Antibody substitutions against ribosomal RNA large subunit methyltransferase H

The target is ribosomal RNA large subunit methyltransferase H from Prochlorococcus: MINISHYKIIAVGKIKKLWIQEGIEMYRKRLPGLEIVEIKEKNKRKEEHTIKEIIGKNETLVTLNENGQSFTSTQLATKLLNSYNQKIFFVIGGASGLSPSINNSASWQLSLSPLTFPHEIARLLLIEQLYRAKNITQGGPYHKG

The starting Fv, with heavy chain (HC) and light chain (LC) each numbered sequentially: VH: EVQLQQSGPVLVKPGASVKISCKASGYTFTGWAMHWVRQSNGKSLEWIGRIVPGTGTTSYKHNFKDKASLTVDKSSSTAYMELHSLTSEDSAVYYCARESDGYWGQGTTLTVSS VL: QAVVTQESALTTSPGETVTLTCRSSTGIETLRYYANWVQEKPDHLFTGLIAGTSFRYPGVPARFSGSLIGDKAALTITGAQTEDEAIYFCALNYNNQLVFGGGTKLTVL

Folding the sequences together gives this model.
């Protein structure tokens, strides 16, 4: 099964829309141990520095990027089960996206869709997909094939 | 379908170096770590190390840090393991495996003999 | 220095349920989350069966299941078949490394 307590989301910017905050909180309550770190939106250089200070060395970095690797929900669950580092840092950029330097440092890049989403929606979607992956690996009823 | 095709068997003398290849197909090569494992006489398995193809980052079991060097060629979707300063104790079957246990190569037999 | 311990050999018969176990010096959290099961058939044919202690890989027959039983990770074969005769390795993901057990030779008579 997936150990959610070893996952951290680093997100640039605040969630301003109440309905998105409520959606995120609904899934967070079902993902005990998931840590979400918001950092202030600044220029990409300052954001990169802050992100690198949080991640440290030898951790699995996954950036969200529309041009990243696409997965089915089952493939994503399998990918997460096979993580050799046990800790995974998911990074979501702000309105201007992530710097090329951060993306090139990623162990792998995750595409939720070839479509472009606002960062607030991308955060909600990521959290929902983590909950779905947990359920897939535990045989829960949430994922219906 | 996912396939890992390894290079053929190798016979070398003590002190030599050898490079074993593992060509991947049927998946996005840079999206998955590649592990290397050996099976000595009998049934025991030893983890040698792993490489993250996207960054080239490697990790090794301590006793293999000076024995093995892991690399990738992203353009050919091929992982490599170079083994150095070979002795008869290094005779084994060597495997590549995607993400440790899902998909395995067919094995490469290494024989180190005088 | 993790040590992973498995039965060296087990014998079962077609149609029987058999359980292989995996014990570790690393404590129960490693066994709860990070046990993997790999099957070795003749001609060095390795296939992953179970990841994350209980997740069966797609395409693996439903008779294979993984669980935590007491202080051990377990691979259960419900209704063993003659083609299940193989060596089964437990592998633990611990401290960014894989640690293999000695393997269990399963004989189906």
């Amino acid at each position: 099964m997936i150990n959610i307590s070893h996952y951290k989301i680093i997100a640039v910017g605040k969630i301003k829309k109440l309905w998105i905050q409520e959606g995120i909180e609904m899934y967070r309550k079902r993902l005990p141990g998931l840590e979400i770190v918001e950092i202030k939106e600044k220029n990409k250089r300052k954001e990169e520095h802050t992100i690198k200070e949080i991640i440290g060395k030898n951790e699995t970095l996954v950036t969200l990027n529309e041009n990243g690797q696409s997965f089915t929900s089952t493939q994503l669950a399998t990918k997460l089960l096979n993580s050799y580092n046990q800790k995974i840092f998911f990074v979501i950029g702000g309105a201007s996206g992530l710097s090329p330097s951060i993306n090139n440092s990623a162990s792998w890049q995750l595409s939720l869709s070839p479509l472009t989403f606002p960062h607030e929606i991308a955060r909600l979607l990521l959290i929902e997909q983590l909950y779905r992956a947990k359920n897939i690996t535990q045989g829960g009823p949430y994922h219906k094939g | 379908e996912v396939q890992l095709q390894q290079s053929g068997p190798v016979l070398v003398k003590p002190g030599a170096s050898v490079k074993i290849s593992c060509k991947a197909s049927g998946y996005t090569f840079t999206g998955w770590a590649m592990h290397w494992v050996r099976q000595s006489n009998g049934k025991s398995l030893e983890w040698i190390g792993r490489i993250v193809p996207g960054t080239g980052t490697t990790s090794y079991k301590h006793n293999f840090k000076d024995k093995a060097s892991l690399t990738v060629d992203k353009s050919s979707s091929t992982a490599y393991m170079e083994l150095h300063s070979l002795t008869s104790e290094d005779s084994a079957v060597y495997y590549c495996a995607r993400e440790s246990d899902g998909y395995w190569g067919q094995g490469t037999t290494l024989t180190v003999s005088s | 220095q993790a040590v992973v311990t498995q039965e060296s050999a087990l014998t079962t018969s077609p149609g029987e349920t058999v359980t292989l176990t995996c014990r570790s010096s690393t404590g129960i959290e490693t066994l709860r989350y990070y046990a993997n099961w790999v099957q070795e058939k003749p001609d060095h044919l390795f296939t992953g069966l179970i990841a994350g202690t209980s997740f069966r890989y797609p395409g693996v027959p439903a008779r294979f299941s993984g669980s935590l039983i007491g202080d051990k990770a377990a691979l259960t074969i419900t209704g063993a078949q003659t083609e299940d005769e193989a060596i089964y390795f437990c592998a633990l993901n611990y401290n960014n490394q894989l640690v293999f057990g000695g393997g269990t030779k399963l004989t189906v008579l």

All structures and binding effects here are model predictions, not experimental findings.

1. Problem: LC F55 rests against target L81, I136 and T137. What does F to Y at position 55 do? Solution: It is predicted to be beneficial and becomes the current lead. Tyrosine keeps the same neighbors, so the contacts do not explain the gain.

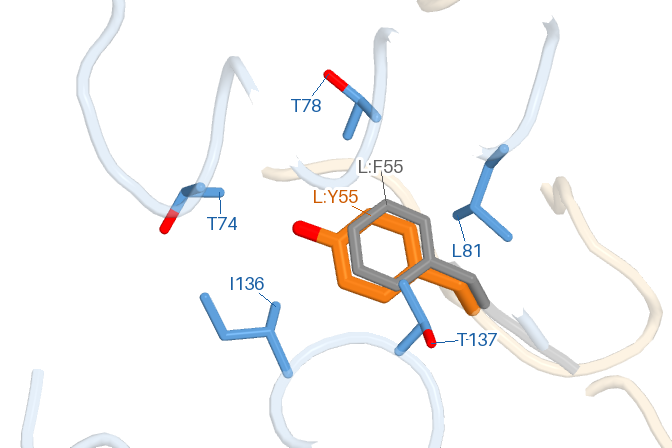
LC F to Y at position 55 near target L81, I136 and T137, with the old side chain gray, the new one orange and target residues blue. Throughout, dashed lines are the polar contacts of just the one model drawn; the text counts only contacts that most of the models share.

2. Problem: LC Y33 lies against target M1, I2 and N3. How does Y to P at position 33 fare? Solution: It is predicted to weaken binding greatly. The variant cannot be placed reliably on the target. Proline removes the aromatic surface and constrains the backbone, and either could be responsible.

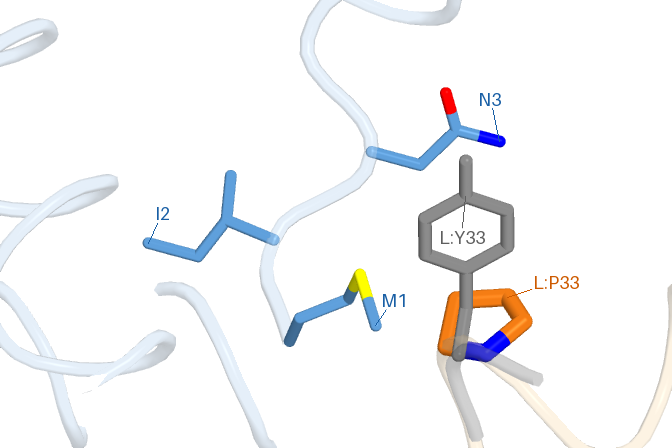
LC Y to P at position 33, overlaid on the lead's pose near target M1, I2 and N3.

3. Problem: HC T55 skims target N104 through S107, LC R32 grazes target M1, and LC Y33 covers target M1 through N3. What follows from HC T to V at position 55, LC R to Q at position 32 and LC Y to W at position 33? Solution: The modelled interface deteriorates sharply, leaving no trustworthy arrangement. Tryptophan may fit poorly at the target's N-terminus, but its effect is not isolated.

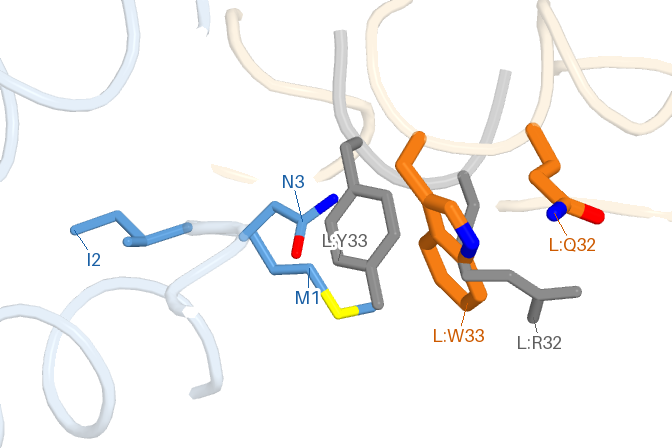
LC Y to W at position 33 and R to Q at position 32, overlaid on the lead's pose near target M1, I2 and N3.

4. Problem: HC G54 has no steady contact with the target. What does G to N at position 54 do? Solution: It is predicted to boost binding and is carried forward. Asparagine hydrogen-bonds to the target A106 backbone and HC T55 settles against target S105, although LC Y55 leaves target I136. The short amide probably supplies a partner for exposed loop backbone.

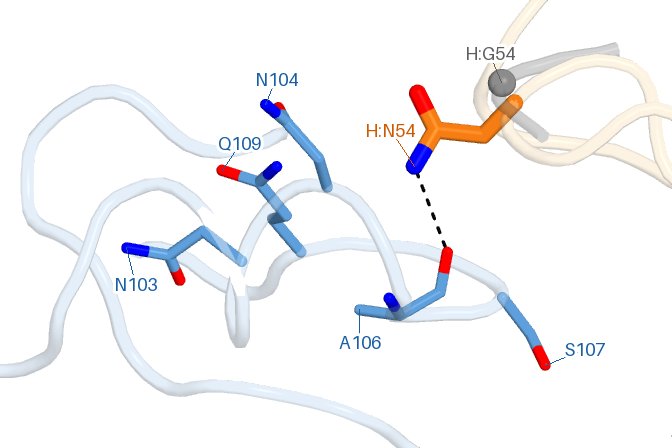
HC G to N at position 54 near target N103, A106 and S107.

5. Problem: HC T28 brushes target Q69, LC Y34 hydrogen-bonds to target H6 and lies against Q86, and LC Y55 meets target L81 and T137. What about HC T to D at position 28, LC Y to I at position 34 and LC Y to Q at position 55? Solution: This variant is expected to be a much weaker binder, and its placement is uncertain. Losing the aromatic rings is a plausible cause, though the new charge could also matter.

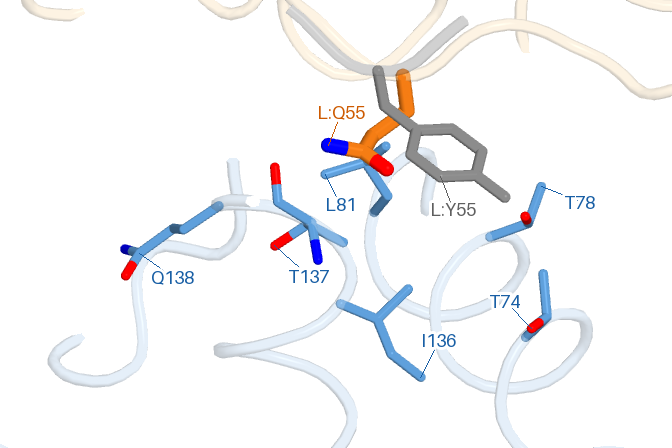
LC Y to Q at position 55, overlaid on the lead's pose near target L81 and T137.

6. Problem: LC Q97 makes no consistent target contact. Does Q to L at position 97 matter? Solution: It is predicted to be neutral and is not kept. Leucine just reaches target Y84, and LC N36 gains a hydrogen bond to target N82. The position seems too peripheral for added hydrophobicity to help.

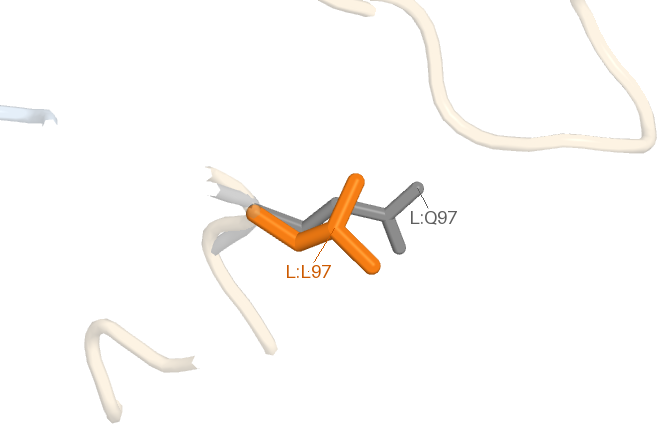
LC Q to L at position 97, with no target residue close enough to draw.

7. Problem: HC S100 nestles against target N82 and hydrogen-bonds to it. LC Y57 also bonds to that residue and touches target T78, while the LC N93 backbone bonds to target Q86. What results from HC S to G at position 100, LC Y to F at position 57 and LC N to P at position 93? Solution: Predicted binding is about unchanged, so the lead stands. Those hydrogen bonds vanish. Phenylalanine retains target T78, glycine grazes it, and proline skims target S83 and Y84. The bonds may be dispensable, or the effects may cancel.

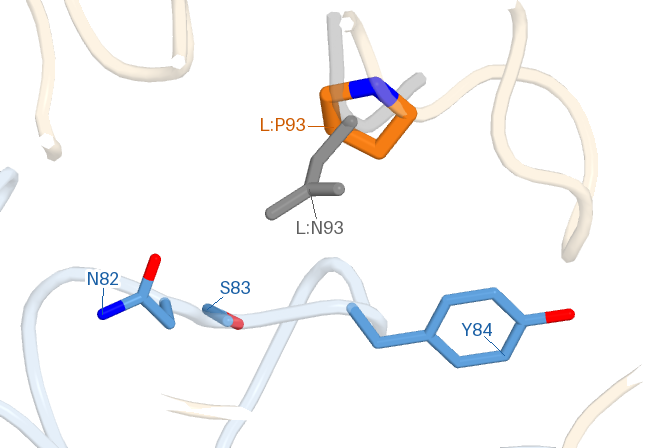
LC N to P at position 93 near target N82, S83 and Y84.

8. Problem: LC N93 has a backbone hydrogen bond to target Q86. What does N to P at position 93 do alone? Solution: It is predicted to be neutral and is set aside. Proline loses the bond and only brushes target Y84, while LC A51 leaves target L81. That bond apparently contributes little.

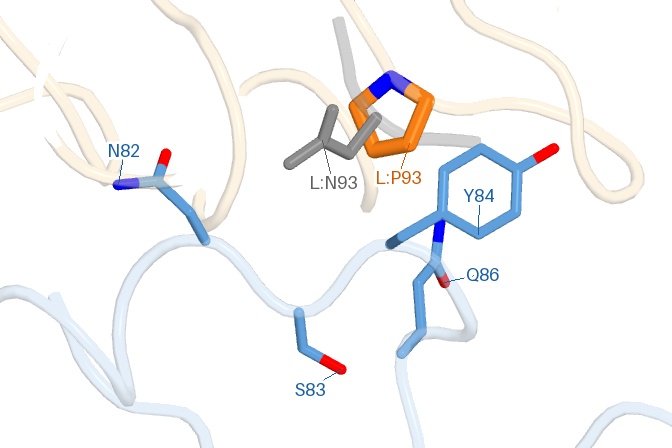
LC N to P at position 93 near target Y84 and Q86.

9. Problem: HC S100 engages target N82 through close contact and hydrogen bonds. What does S to G at position 100 do alone? Solution: It is predicted to diminish binding. Glycine keeps a backbone bond to target N82 but loses the other contacts there, while HC S59 gains target Y84. Serine seems useful in this setting, though the neutral variant 7 suggests that its value depends on other residues.

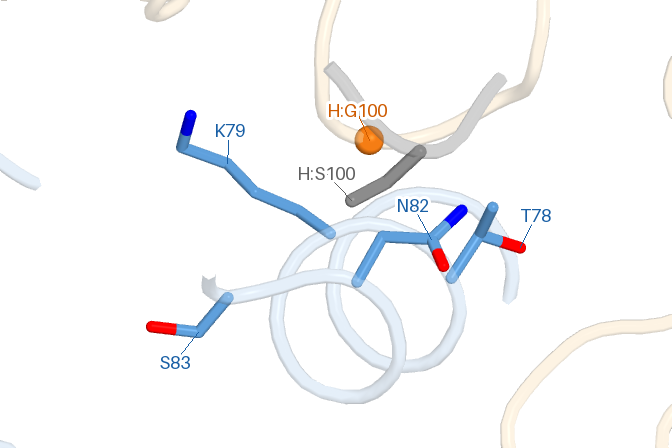
HC S to G at position 100 near target T78, K79 and N82.

10. Problem: HC T30 makes glancing contact with target S107. How does T to L at position 30 fare? Solution: It is predicted to be deleterious. Leucine makes the same faint contact, and LC Y55 regains target I136. These contacts do not account for the loss.

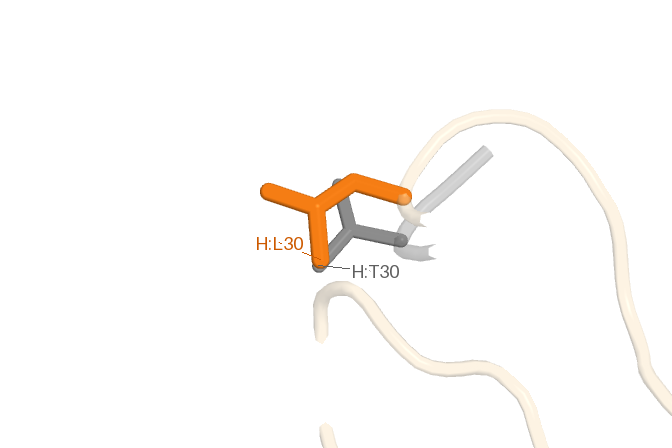
HC T to L at position 30, with no target residue close enough to draw.

11. Problem: HC T28 grazes target Q69, HC T55 rests on target S105, and LC Y57 touches target T78 and hydrogen-bonds to N82. What follows from HC T to G at position 28, HC T to N at position 55 and LC Y to F at position 57? Solution: The modelled interface improves, making this the current lead. HC N55 bonds to the backbone of target S105 and A106, and HC N54 adds bonds to the target N103 backbone and to Q109. Glycine still grazes target Q69, phenylalanine keeps only target T78, and LC Y55 recovers target I136. The richer hydrogen bonding may explain the gain, but no substitution is isolated.

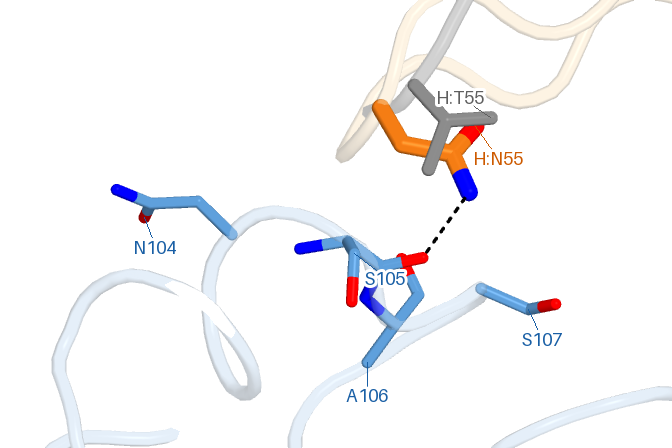
HC T to N at position 55 near target S105 and A106.

12. Problem: HC V52 contacts target S107, HC P53 has no steady partner, HC S100 now sits against target T78, and LC T53 brushes target M1. What about HC V to T at position 52, HC P to T at position 53, HC S to G at position 100 and LC T to A at position 53? Solution: The set is predicted to strengthen binding and is carried forward. HC T52 only skims target S107, neither position 53 holds a steady contact, and the HC G100 backbone bonds to target N82. HC W47, S59 and E99 gather around target Y84, while LC Y34 loses its bond to target H6. Better enclosure of target Y84 may be responsible. Given variant 9, glycine cannot simply take the credit.

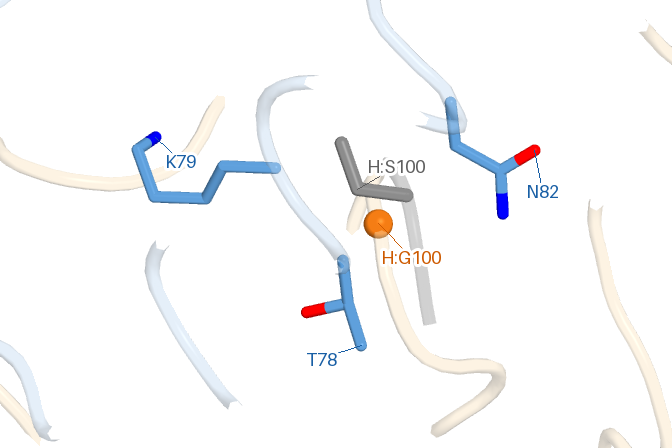
HC S to G at position 100 near target T78, K79 and N82.

13. Problem: The HC G31 backbone hydrogen-bonds to target K79. What does G to Y at position 31 do? Solution: It is predicted to be strongly deleterious. Tyrosine keeps that bond and reaches target G68 and Q69, and LC Y34 and Y55 gain hydrogen bonds. However, HC T30, W32 and N54 lose target Q69, Q75 and N103, respectively. The ring probably displaces its neighbors.

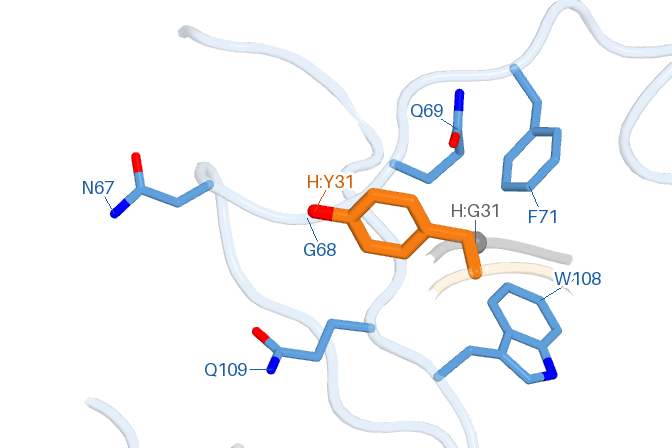
HC G to Y at position 31 near target G68, Q69 and F71.

14. Problem: HC G28 lightly touches target Q69. How does G to L at position 28 fare? Solution: A far weaker binder is expected. Leucine presses against target Q69, and LC Y55 bonds to target T78. Meanwhile, HC T30 loses its bond to target Q69, HC W32 leaves target Q75, and LC N93 loses its bond to the target Y84 backbone. Added bulk here may shift the whole fit.

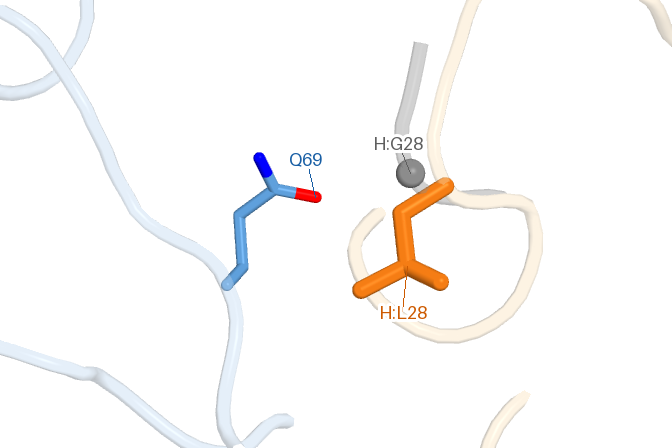
HC G to L at position 28 near target Q69.

15. Problem: HC G31 bonds to target K79, HC R50 lies against target Y84, HC N54 bonds to the backbone of target N103 and A106, and LC N36 bonds to target N82. What results from HC G to R at position 31, HC R to Q at position 50, HC N to Q at position 54 and LC N to Y at position 36? Solution: The modelled interface deteriorates greatly. HC R31 keeps the backbone bond and meets target Q69, and HC Q50 retains target Y84. HC Q54 trades its bonds for contact with target S107, and LC Y36 finds no steady partner. HC E99 forms a salt bridge with target K79 but leaves Y84. Lost hydrogen bonds and bulk at HC position 31 are plausible causes that cannot be separated.

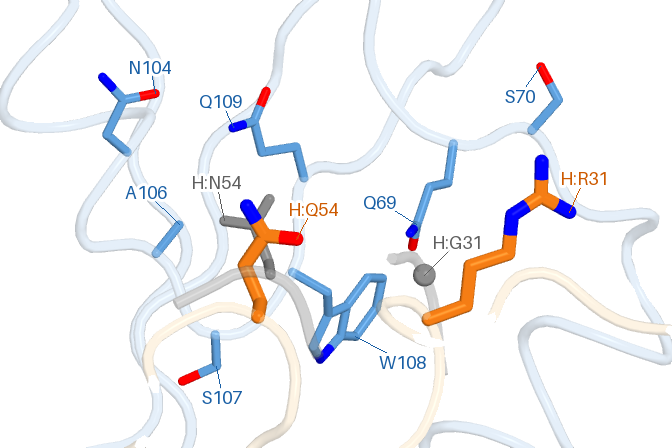
HC N to Q at position 54 and G to R at position 31 near target Q69, A106 and S107.

16. Problem: LC G52 forms a backbone-to-backbone hydrogen bond with target M1. What does G to W at position 52 do? Solution: It is predicted to diminish binding severely, and no dependable binding geometry emerges. Such a close backbone approach probably leaves no room for tryptophan.

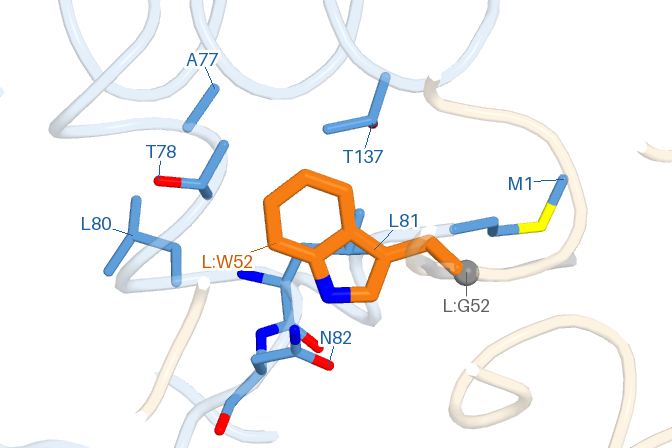
LC G to W at position 52, overlaid on the lead's pose near target M1, L81 and N82.

Variant 12 is the best overall, carrying the substitutions of variants 1, 4, 11 and 12. Its interface is modelled confidently, and it is expected to be a much stronger binder than the starting design.

Its sequence is: VH: EVQLQQSGPVLVKPGASVKISCKASGYGFTGWAMHWVRQSNGKSLEWIGRITTNNGTTSYKHNFKDKASLTVDKSSSTAYMELHSLTSEDSAVYYCAREGDGYWGQGTTLTVSS VL: QAVVTQESALTTSPGETVTLTCRSSTGIETLRYYANWVQEKPDHLFTGLIAGASYRFPGVPARFSGSLIGDKAALTITGAQTEDEAIYFCALNYNNQLVFGGGTKLTVL

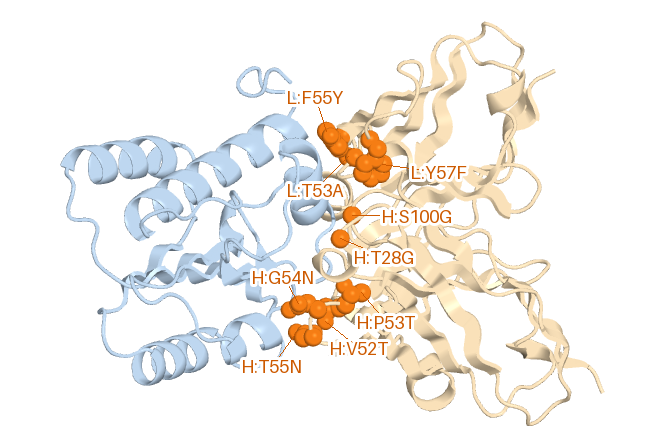
The final complex, with the target pale blue, the binder pale orange and side chains that differ from the start as orange spheres.

The predictions favor short amides at HC positions 54 and 55, which hydrogen-bond to the backbone of target N103, S105 and A106. They also favor surrounding target Y84 with HC W47, R50, S59 and E99 and LC N93 and N96. Aromatic rings carry much of the remaining contact: LC Y33 at the target's N-terminus, LC Y34 at target Q86, LC Y55 and F57 around target T78 and L81, and HC W32 at target F71, Q75 and K79.

The predictions favor keeping glycine at HC positions 28 and 31 and LC position 52, where large side chains are expected to weaken binding sharply. They disfavor proline at LC position 33 and leucine at HC position 30, and they support glycine at HC position 100 only in combination with other substitutions.